# Reading a minibinder's interface with HigB

The target was HigB, a bacterial mRNA interferase that acts as the toxin of a toxin–antitoxin pair. The binding site was a mostly helical surface where nonpolar side chains lay among charged ones, and the binder was a helical miniprotein of 68 residues.

Target sequence: MHIISQKKLRDFWTIQPKAELDLRKWYAFVRRCHWRNSADIKAVFATASFFRGNRVVFNIGGNNFRLVVKMVYQSFRVYVRFVGTHAEYDRIDAETI

Starting binder: QQRREYTEAEEERAADEIFRRIQRESGSFSSPLEGFERLLDAMDRAIERMDEASSARLSARVYRRFQQ

Predicted complex (target, then binder):
């Protein structure tokens, strides 16, 4: 997958160092994937949540951090929309952010 | 080489071989992230001989096992 962009991940782990290793592993692995649908994602990330508009929410560092992406499967792109703590995630709408 | 379907047993053996190789090299890694990148490089080589479905299953197995 083409991930757009690592900058949002880096900006977050600069202020939250506890997230860095897990986010960098997520980035490194997902760049090598060719996901065609949500089932391909669920096979790897059993705890991922799926929303309208090809939105996916990953649990990072157990339940500590949330990563919201928008999938464009046709072009193998992953748009990073949000990364934050569980509390910060409760303040956003995963479908629209 | 022609890609083929792998059985569950073959996929598990391939994953075991990848992890054994990375364990033997682990003394030379400068960080946990380097170890993970090396694991993914070994995975990329292993999937070259697999069909798409088998490749996806092995990739999922490797990622989940590393997180344990």
């Amino acid at each position: 997958m083409h991930i757009i962009s690592q900058k949002k991940l880096r900006d977050f782990w600069t202020i939250q160092p506890k997230a860095e290793l897990d986010l960098r592993k997520w980035y490194a692995f997902v760049r090598r994937c060719h996901w065609r649908n949500s089932a391909d994602i669920k096979a790897v990330f059993a705890t991922a949540s799926f929303f309208r508009g090809n939105r996916v929410v990953f649990n990072i560092g157990g339940n500590n951090f949330r990563l919201v992406v928008k999938m464009v499967y046709q072009s193998f792109r992953v748009y990073v929309r949000f990364v934050g703590t569980h509390a910060e995630y409760d303040r956003i709408d995963a479908e629209t952010i | 080489q022609q890609r083929r379907e792998y059985t569950e047993a073959e996929e598990e053996r391939a994953a075991d071989e990848i992890f054994r190789r990375i364990q033997r090299e682990s003394g030379s890694f400068s960080s946990p992230l380097e170890g993970f990148e090396r694991l993914l490089d070994a995975m990329d080589r292993a999937i070259e001989r697999m069909d798409e479905a088998s490749s996806a299953r092995l990739s999922a197995r490797v990622y989940r096992r590393f997180q344990q």

All structures and binding effects described here came from computation, and none was measured.

The site included the target's helical residues L21, R24, K25, W26, A28, F29, R32, D40, A43 and V44, along with H34, R36 and F45 in loops. The binder faced it with helices 2 and 3. Each mutant was made from, and compared with, the best design so far, called the parent. Changes always refer to binder residues.

## 1. L40→E + E52→W

This mutant was far inferior to the parent by the score. In the parent, L40 on helix 2 packed against the target's A28, F29 and R32, while E52 on helix 3 formed a salt bridge with target R36. The mutant could not be placed reliably on HigB. Burying a charge and losing a salt bridge were both plausible costs, but their effects could not be separated.

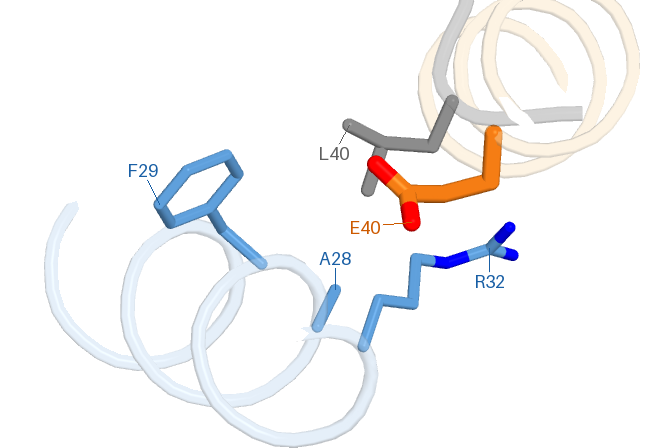
L40→E, overlaid on the parent's pose near target A28, F29 and R32, with the old side chain gray, the new one orange and target residues blue. Only one of the repeated predictions is pictured each time, with dashes for its possible hydrogen bonds; the discussion ignores those that don't recur across predictions.

## 2. L40→N

Alone, L40→N gave a much poorer predicted binder, with no dependable binding mode. Asparagine is close to leucine in size, but its amide needs hydrogen-bond partners. The nonpolar surface of the target's A28 and F29 probably offered little in exchange for the water it would shed.

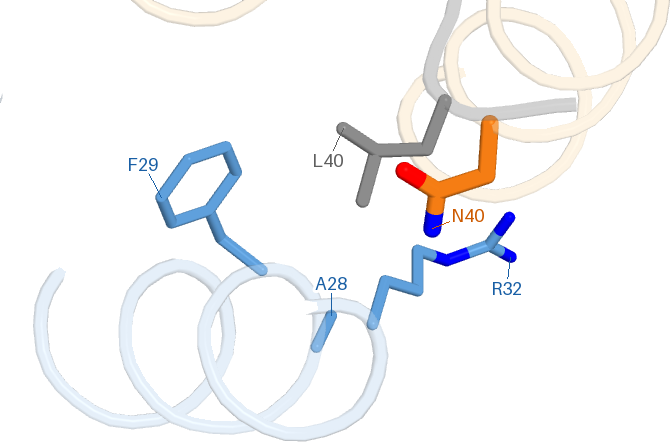
L40→N, overlaid on the parent's pose beside target A28, F29 and R32.

## 3. L33→Q

Predicted binding became far weaker with L33→Q. The leucine, on helix 2, had rested against target R24, and the mutant's placement was uncertain. Arginine has a hydrocarbon stem beneath its charged tip, and leucine may have covered that stem better than a polar glutamine could.

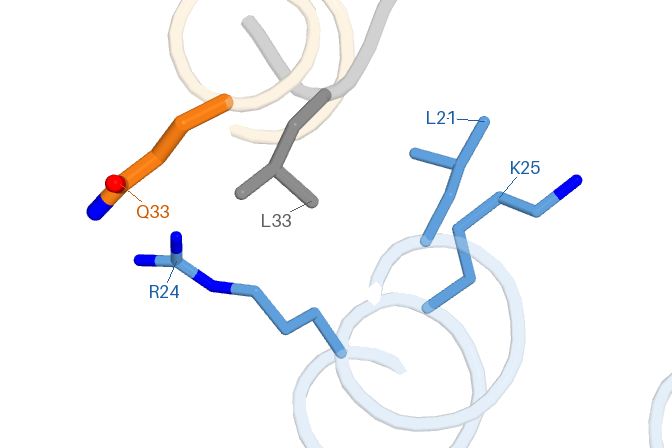
L33→Q, laid onto the parent's pose near target L21, R24 and K25.

## 4. E37→W

The E37→W mutant ranked worse. On helix 2, E37 had formed a salt bridge with target R32, which a neutral tryptophan could not make. With no trustworthy model of the new complex, it was unclear whether the lost charge or the added bulk mattered more.

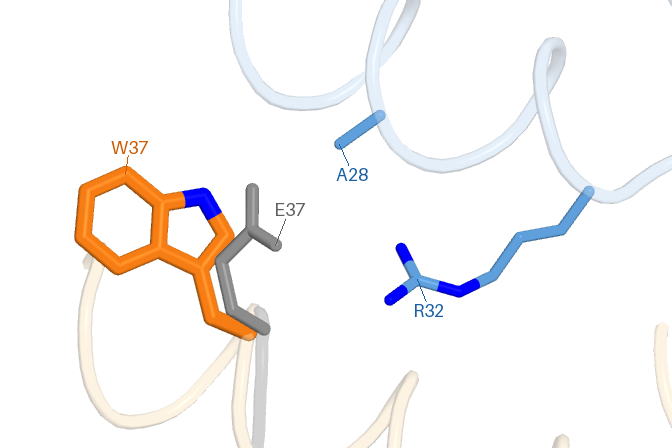
E37→W, shown with target A28 and R32.

## 5. L40→I

L40→I produced a poorer predicted binder whose position on HigB was unresolved. Isoleucine matches leucine in size and hydrophobicity, but branches closer to the backbone and favors helices less. Fitting against the target's A28, F29 and R32 therefore seemed to require a suitable shape as well as a nonpolar side chain.

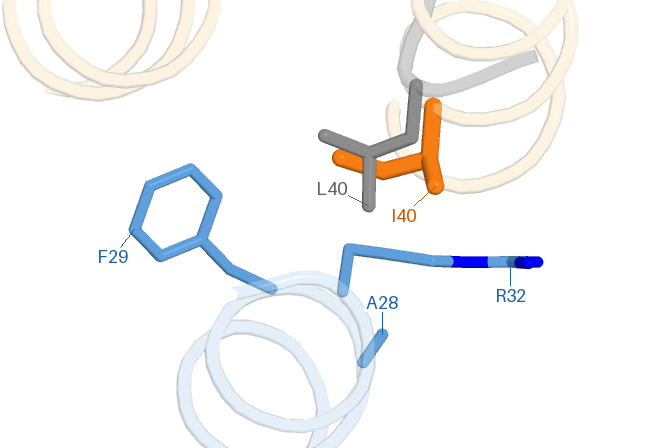
L40→I beside target A28, F29 and R32.

## 6. P32→E + A56→Q

Together, these changes were superior by the score, and the mutant became the parent. On helix 2, P32 had only grazed target L21, whereas E32 formed a salt bridge with target K25. On helix 3, A56 had made no lasting contact, and Q56 just reached the target's H34 and D40. The new charge pair was an appealing explanation, but neither change was tested alone.

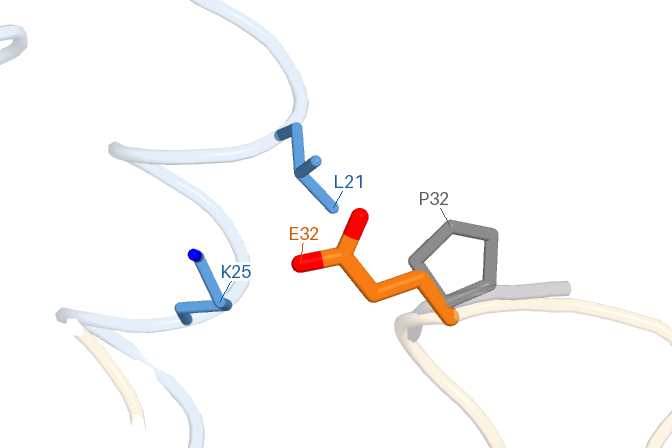
P32→E, shown with target L21 and K25.

## 7. D44→F + Y63→F

Predicted binding was weaker for this pair. On helix 2, F44 packed against target F29 and R32 but gave up the salt bridge that D44 had made with R32. On helix 3, F63 kept tyrosine's contacts with target F29 and V44 but lost F45.

Elsewhere, binder L40, S59 and R64 lost contacts with target R32, F29 and the A43 backbone, respectively. Binder E32 gained packing against target K25, and binder E52 paired with target R36 while nearing the like-charged D40. Either change could have driven the decline.

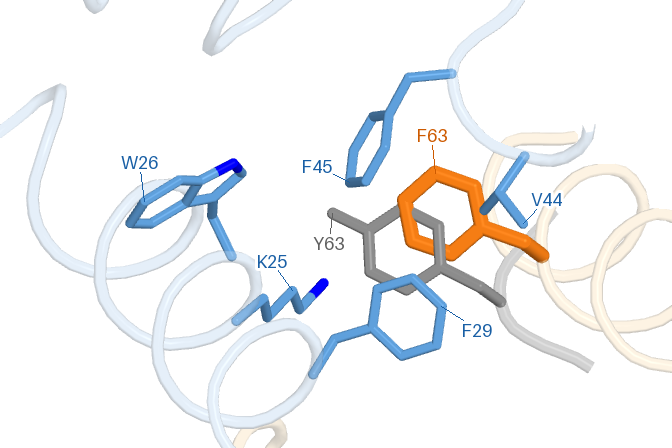
Y63→F among target K25, W26, F29, V44 and F45.

## 8. Y63→W

Y63→W gave a better predicted binder and was carried forward. Tryptophan retained tyrosine's packing against the target's F29, V44 and F45 and extended it to K25 and W26. Its larger ring system apparently covered more of this aromatic patch, along with the neighboring lysine.

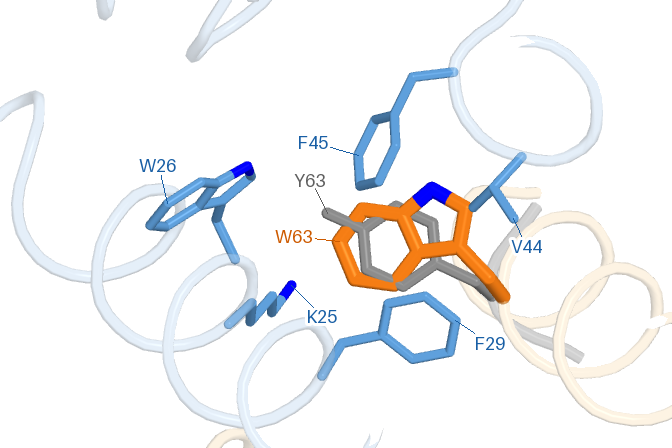
Y63→W among target K25, W26, F29, V44 and F45.

## 9. S55→A

With S55→A, the score was essentially unchanged, and the parent was retained. Neither side chain at this helix 3 position touched HigB consistently. A salt bridge between binder E37 and target R32 appeared in the model, without a clear benefit.

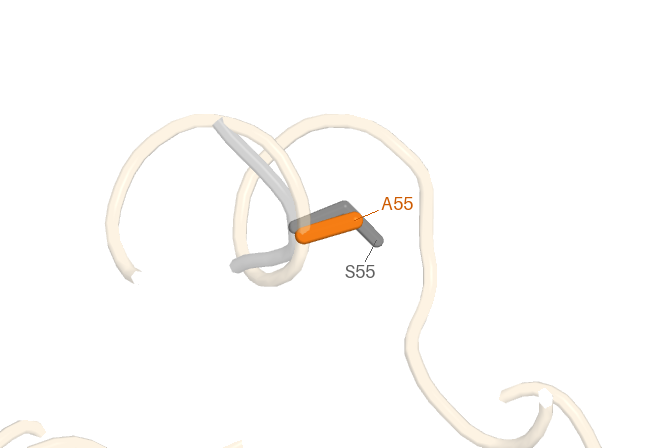
S55→A, with no target residue near enough to draw.

## 10. W63→V

The W63→V mutant ranked far worse. Valine still touched target F29 and V44, but no longer reached K25, W26 or F45. Binder Q56 also lost a hydrogen bond to the backbone of target H34, and binder S59 lost its packing against F29. Across the residues tried at position 63, broader coverage of the patch seemed to be favored.

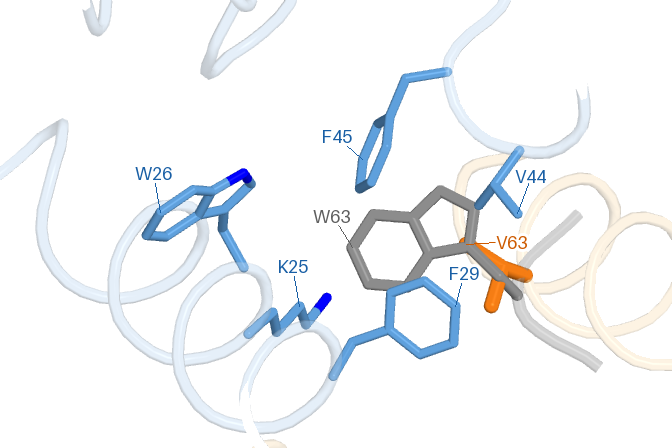
W63→V, shown with target K25, W26, F29, V44 and F45.

## 11. F66→H

Predicted binding was much stronger with F66→H, and this mutant became the parent. Near the end of helix 3, phenylalanine had packed against target K25, whereas histidine formed a hydrogen bond with it. An uncharged histidine can accept such a bond from lysine, which may explain why the polar ring suited this spot. Meanwhile, binder E32 gained packing against target L21, and binder D44 lost packing against target R32.

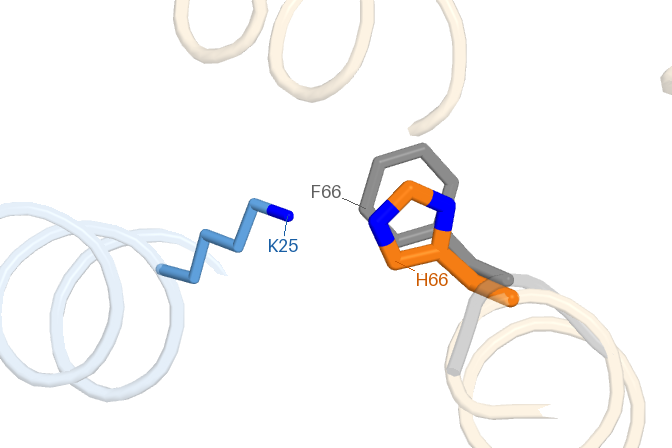
F66→H beside target K25.

## 12. L40→M + D44→E

This double mutant ranked about level with the parent and was not kept. M40 reproduced leucine's contacts with target A28, F29 and R32, while E44 preserved the salt bridge to R32 and added packing against it. Binder F36, E37 and Q56 gained contacts with target A28, R32 and D40, respectively, but binder W63 lost target W26. Conserving the chemistry probably made the pair tolerable, although opposing effects could have canceled.

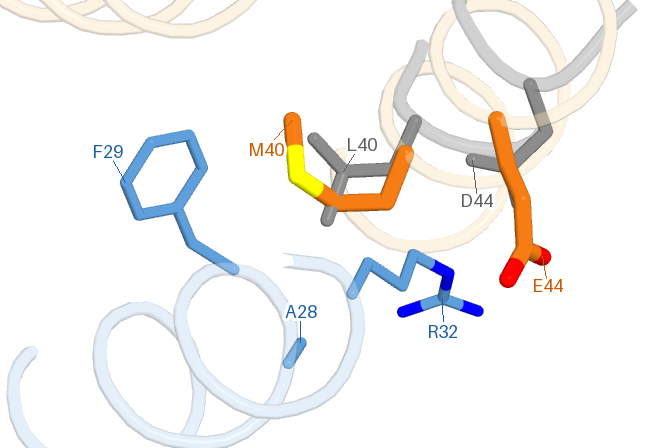
L40→M + D44→E near target A28, F29 and R32.

## 13. L40→Y + R64→W

The combination was a far poorer predicted binder and had no reliable placement. Tyrosine may have been too bulky for leucine's space against target A28, F29 and R32. On helix 3, the arginine that had hydrogen-bonded to the backbone of target A43 was also gone. The loss could not be assigned to either change alone.

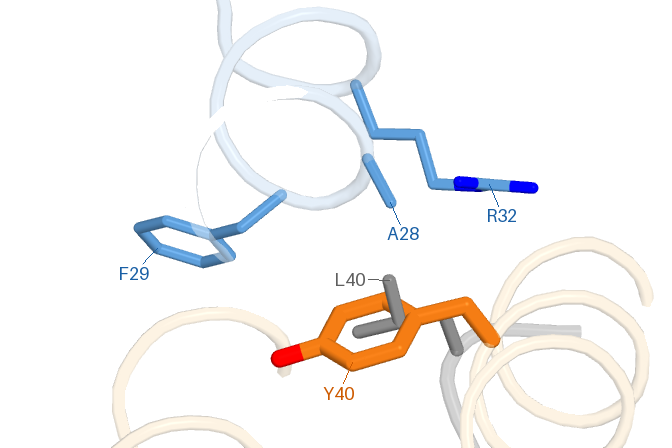
L40→Y beside target A28, F29 and R32.

## 14. Y6→F

Y6→F made little difference to predicted binding, so the parent stayed. The change removed a hydroxyl from a loop residue that had no persistent target contact before or after. Binder D44 regained packing against target R32, to no evident advantage.

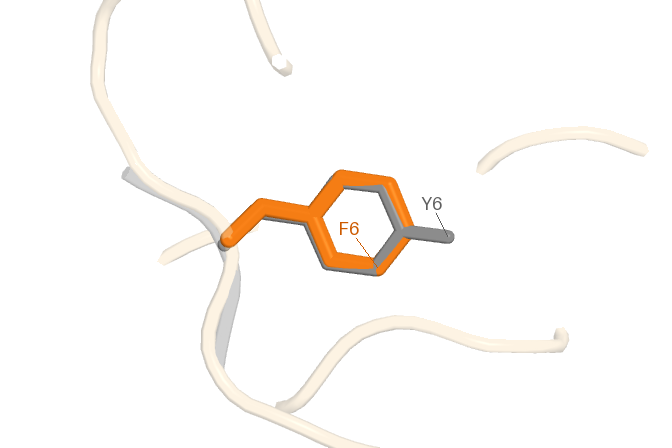
Y6→F, with no target residue close enough to show.

## 15. F36→Q

By the score, F36→Q was greatly inferior. The parent's F36, on helix 2, lay against target K25 and F29, and the mutant could not be positioned with confidence. A flexible, polar glutamine was probably a poor substitute for a flat ring covering a lysine stem and another aromatic ring.

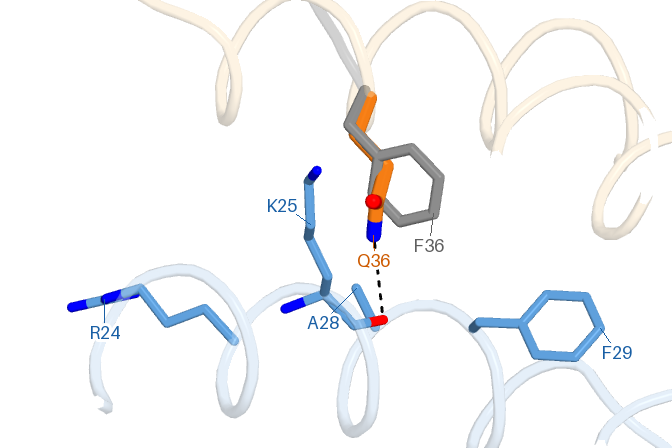
F36→Q, shown with target R24, K25, A28 and F29.

## 16. S28→T

The S28→T mutant ranked much the same as the parent and was not adopted. Neither serine nor threonine at this helix 1 position made steady contact with HigB. A hydrogen bond between binder Q56 and target D40 appeared elsewhere, with no clear predicted gain.

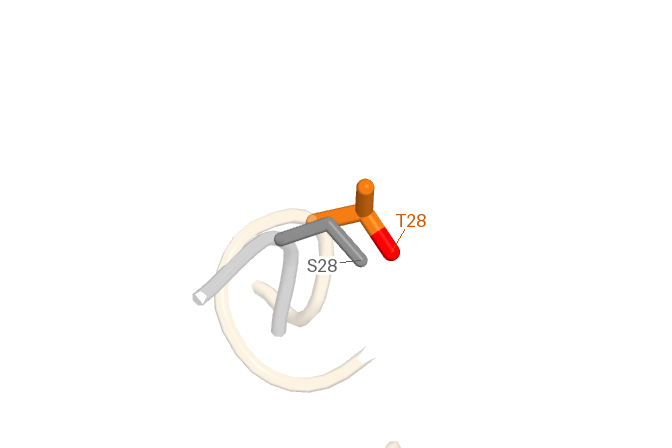
S28→T, with no target residue within drawing range.

## What HigB wanted from a binder

The best design was mutant 11, which carried P32→E + A56→Q + Y63→W + F66→H. It ranked far better than the start, and its interface was predicted with confidence.

Final binder: QQRREYTEAEEERAADEIFRRIQRESGSFSSELEGFERLLDAMDRAIERMDEASSQRLSARVWRRHQQ

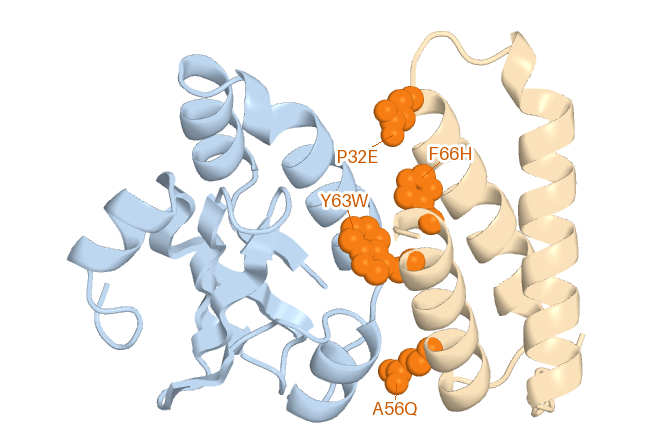
The final complex, with HigB pale blue, the binder pale orange and side chains that differ from the start as orange spheres.

The predictions favored a nonpolar core around target F29, which was contacted by binder F36, L40, M43, S59 and W63. Position 63 did best with a large aromatic side chain, tryptophan, and position 36 preferred phenylalanine to glutamine. Position 40 suited leucine, with methionine tolerated alongside D44→E. Leucine was also favored at position 33, against target R24.

Around that core, the favored design supplied polar partners. Binder E32 and H66 met target K25 with a salt bridge and a hydrogen bond, and the acidic D41 and D44 paired with target R32. Binder Q56 and R64 hydrogen-bonded to the target backbone at H34 and A43. Of these polar residues, only H66 had its benefit isolated.

The predictions argued against polar replacements at binder positions 33, 36 and 40, isoleucine at 40, a small side chain at 63 and tryptophan at 37. Aromatic replacements at 40, 44 and 64 also fared poorly, though only in double mutants. Conservative changes away from the interface, at 6, 28 and 55, offered no clear predicted gain.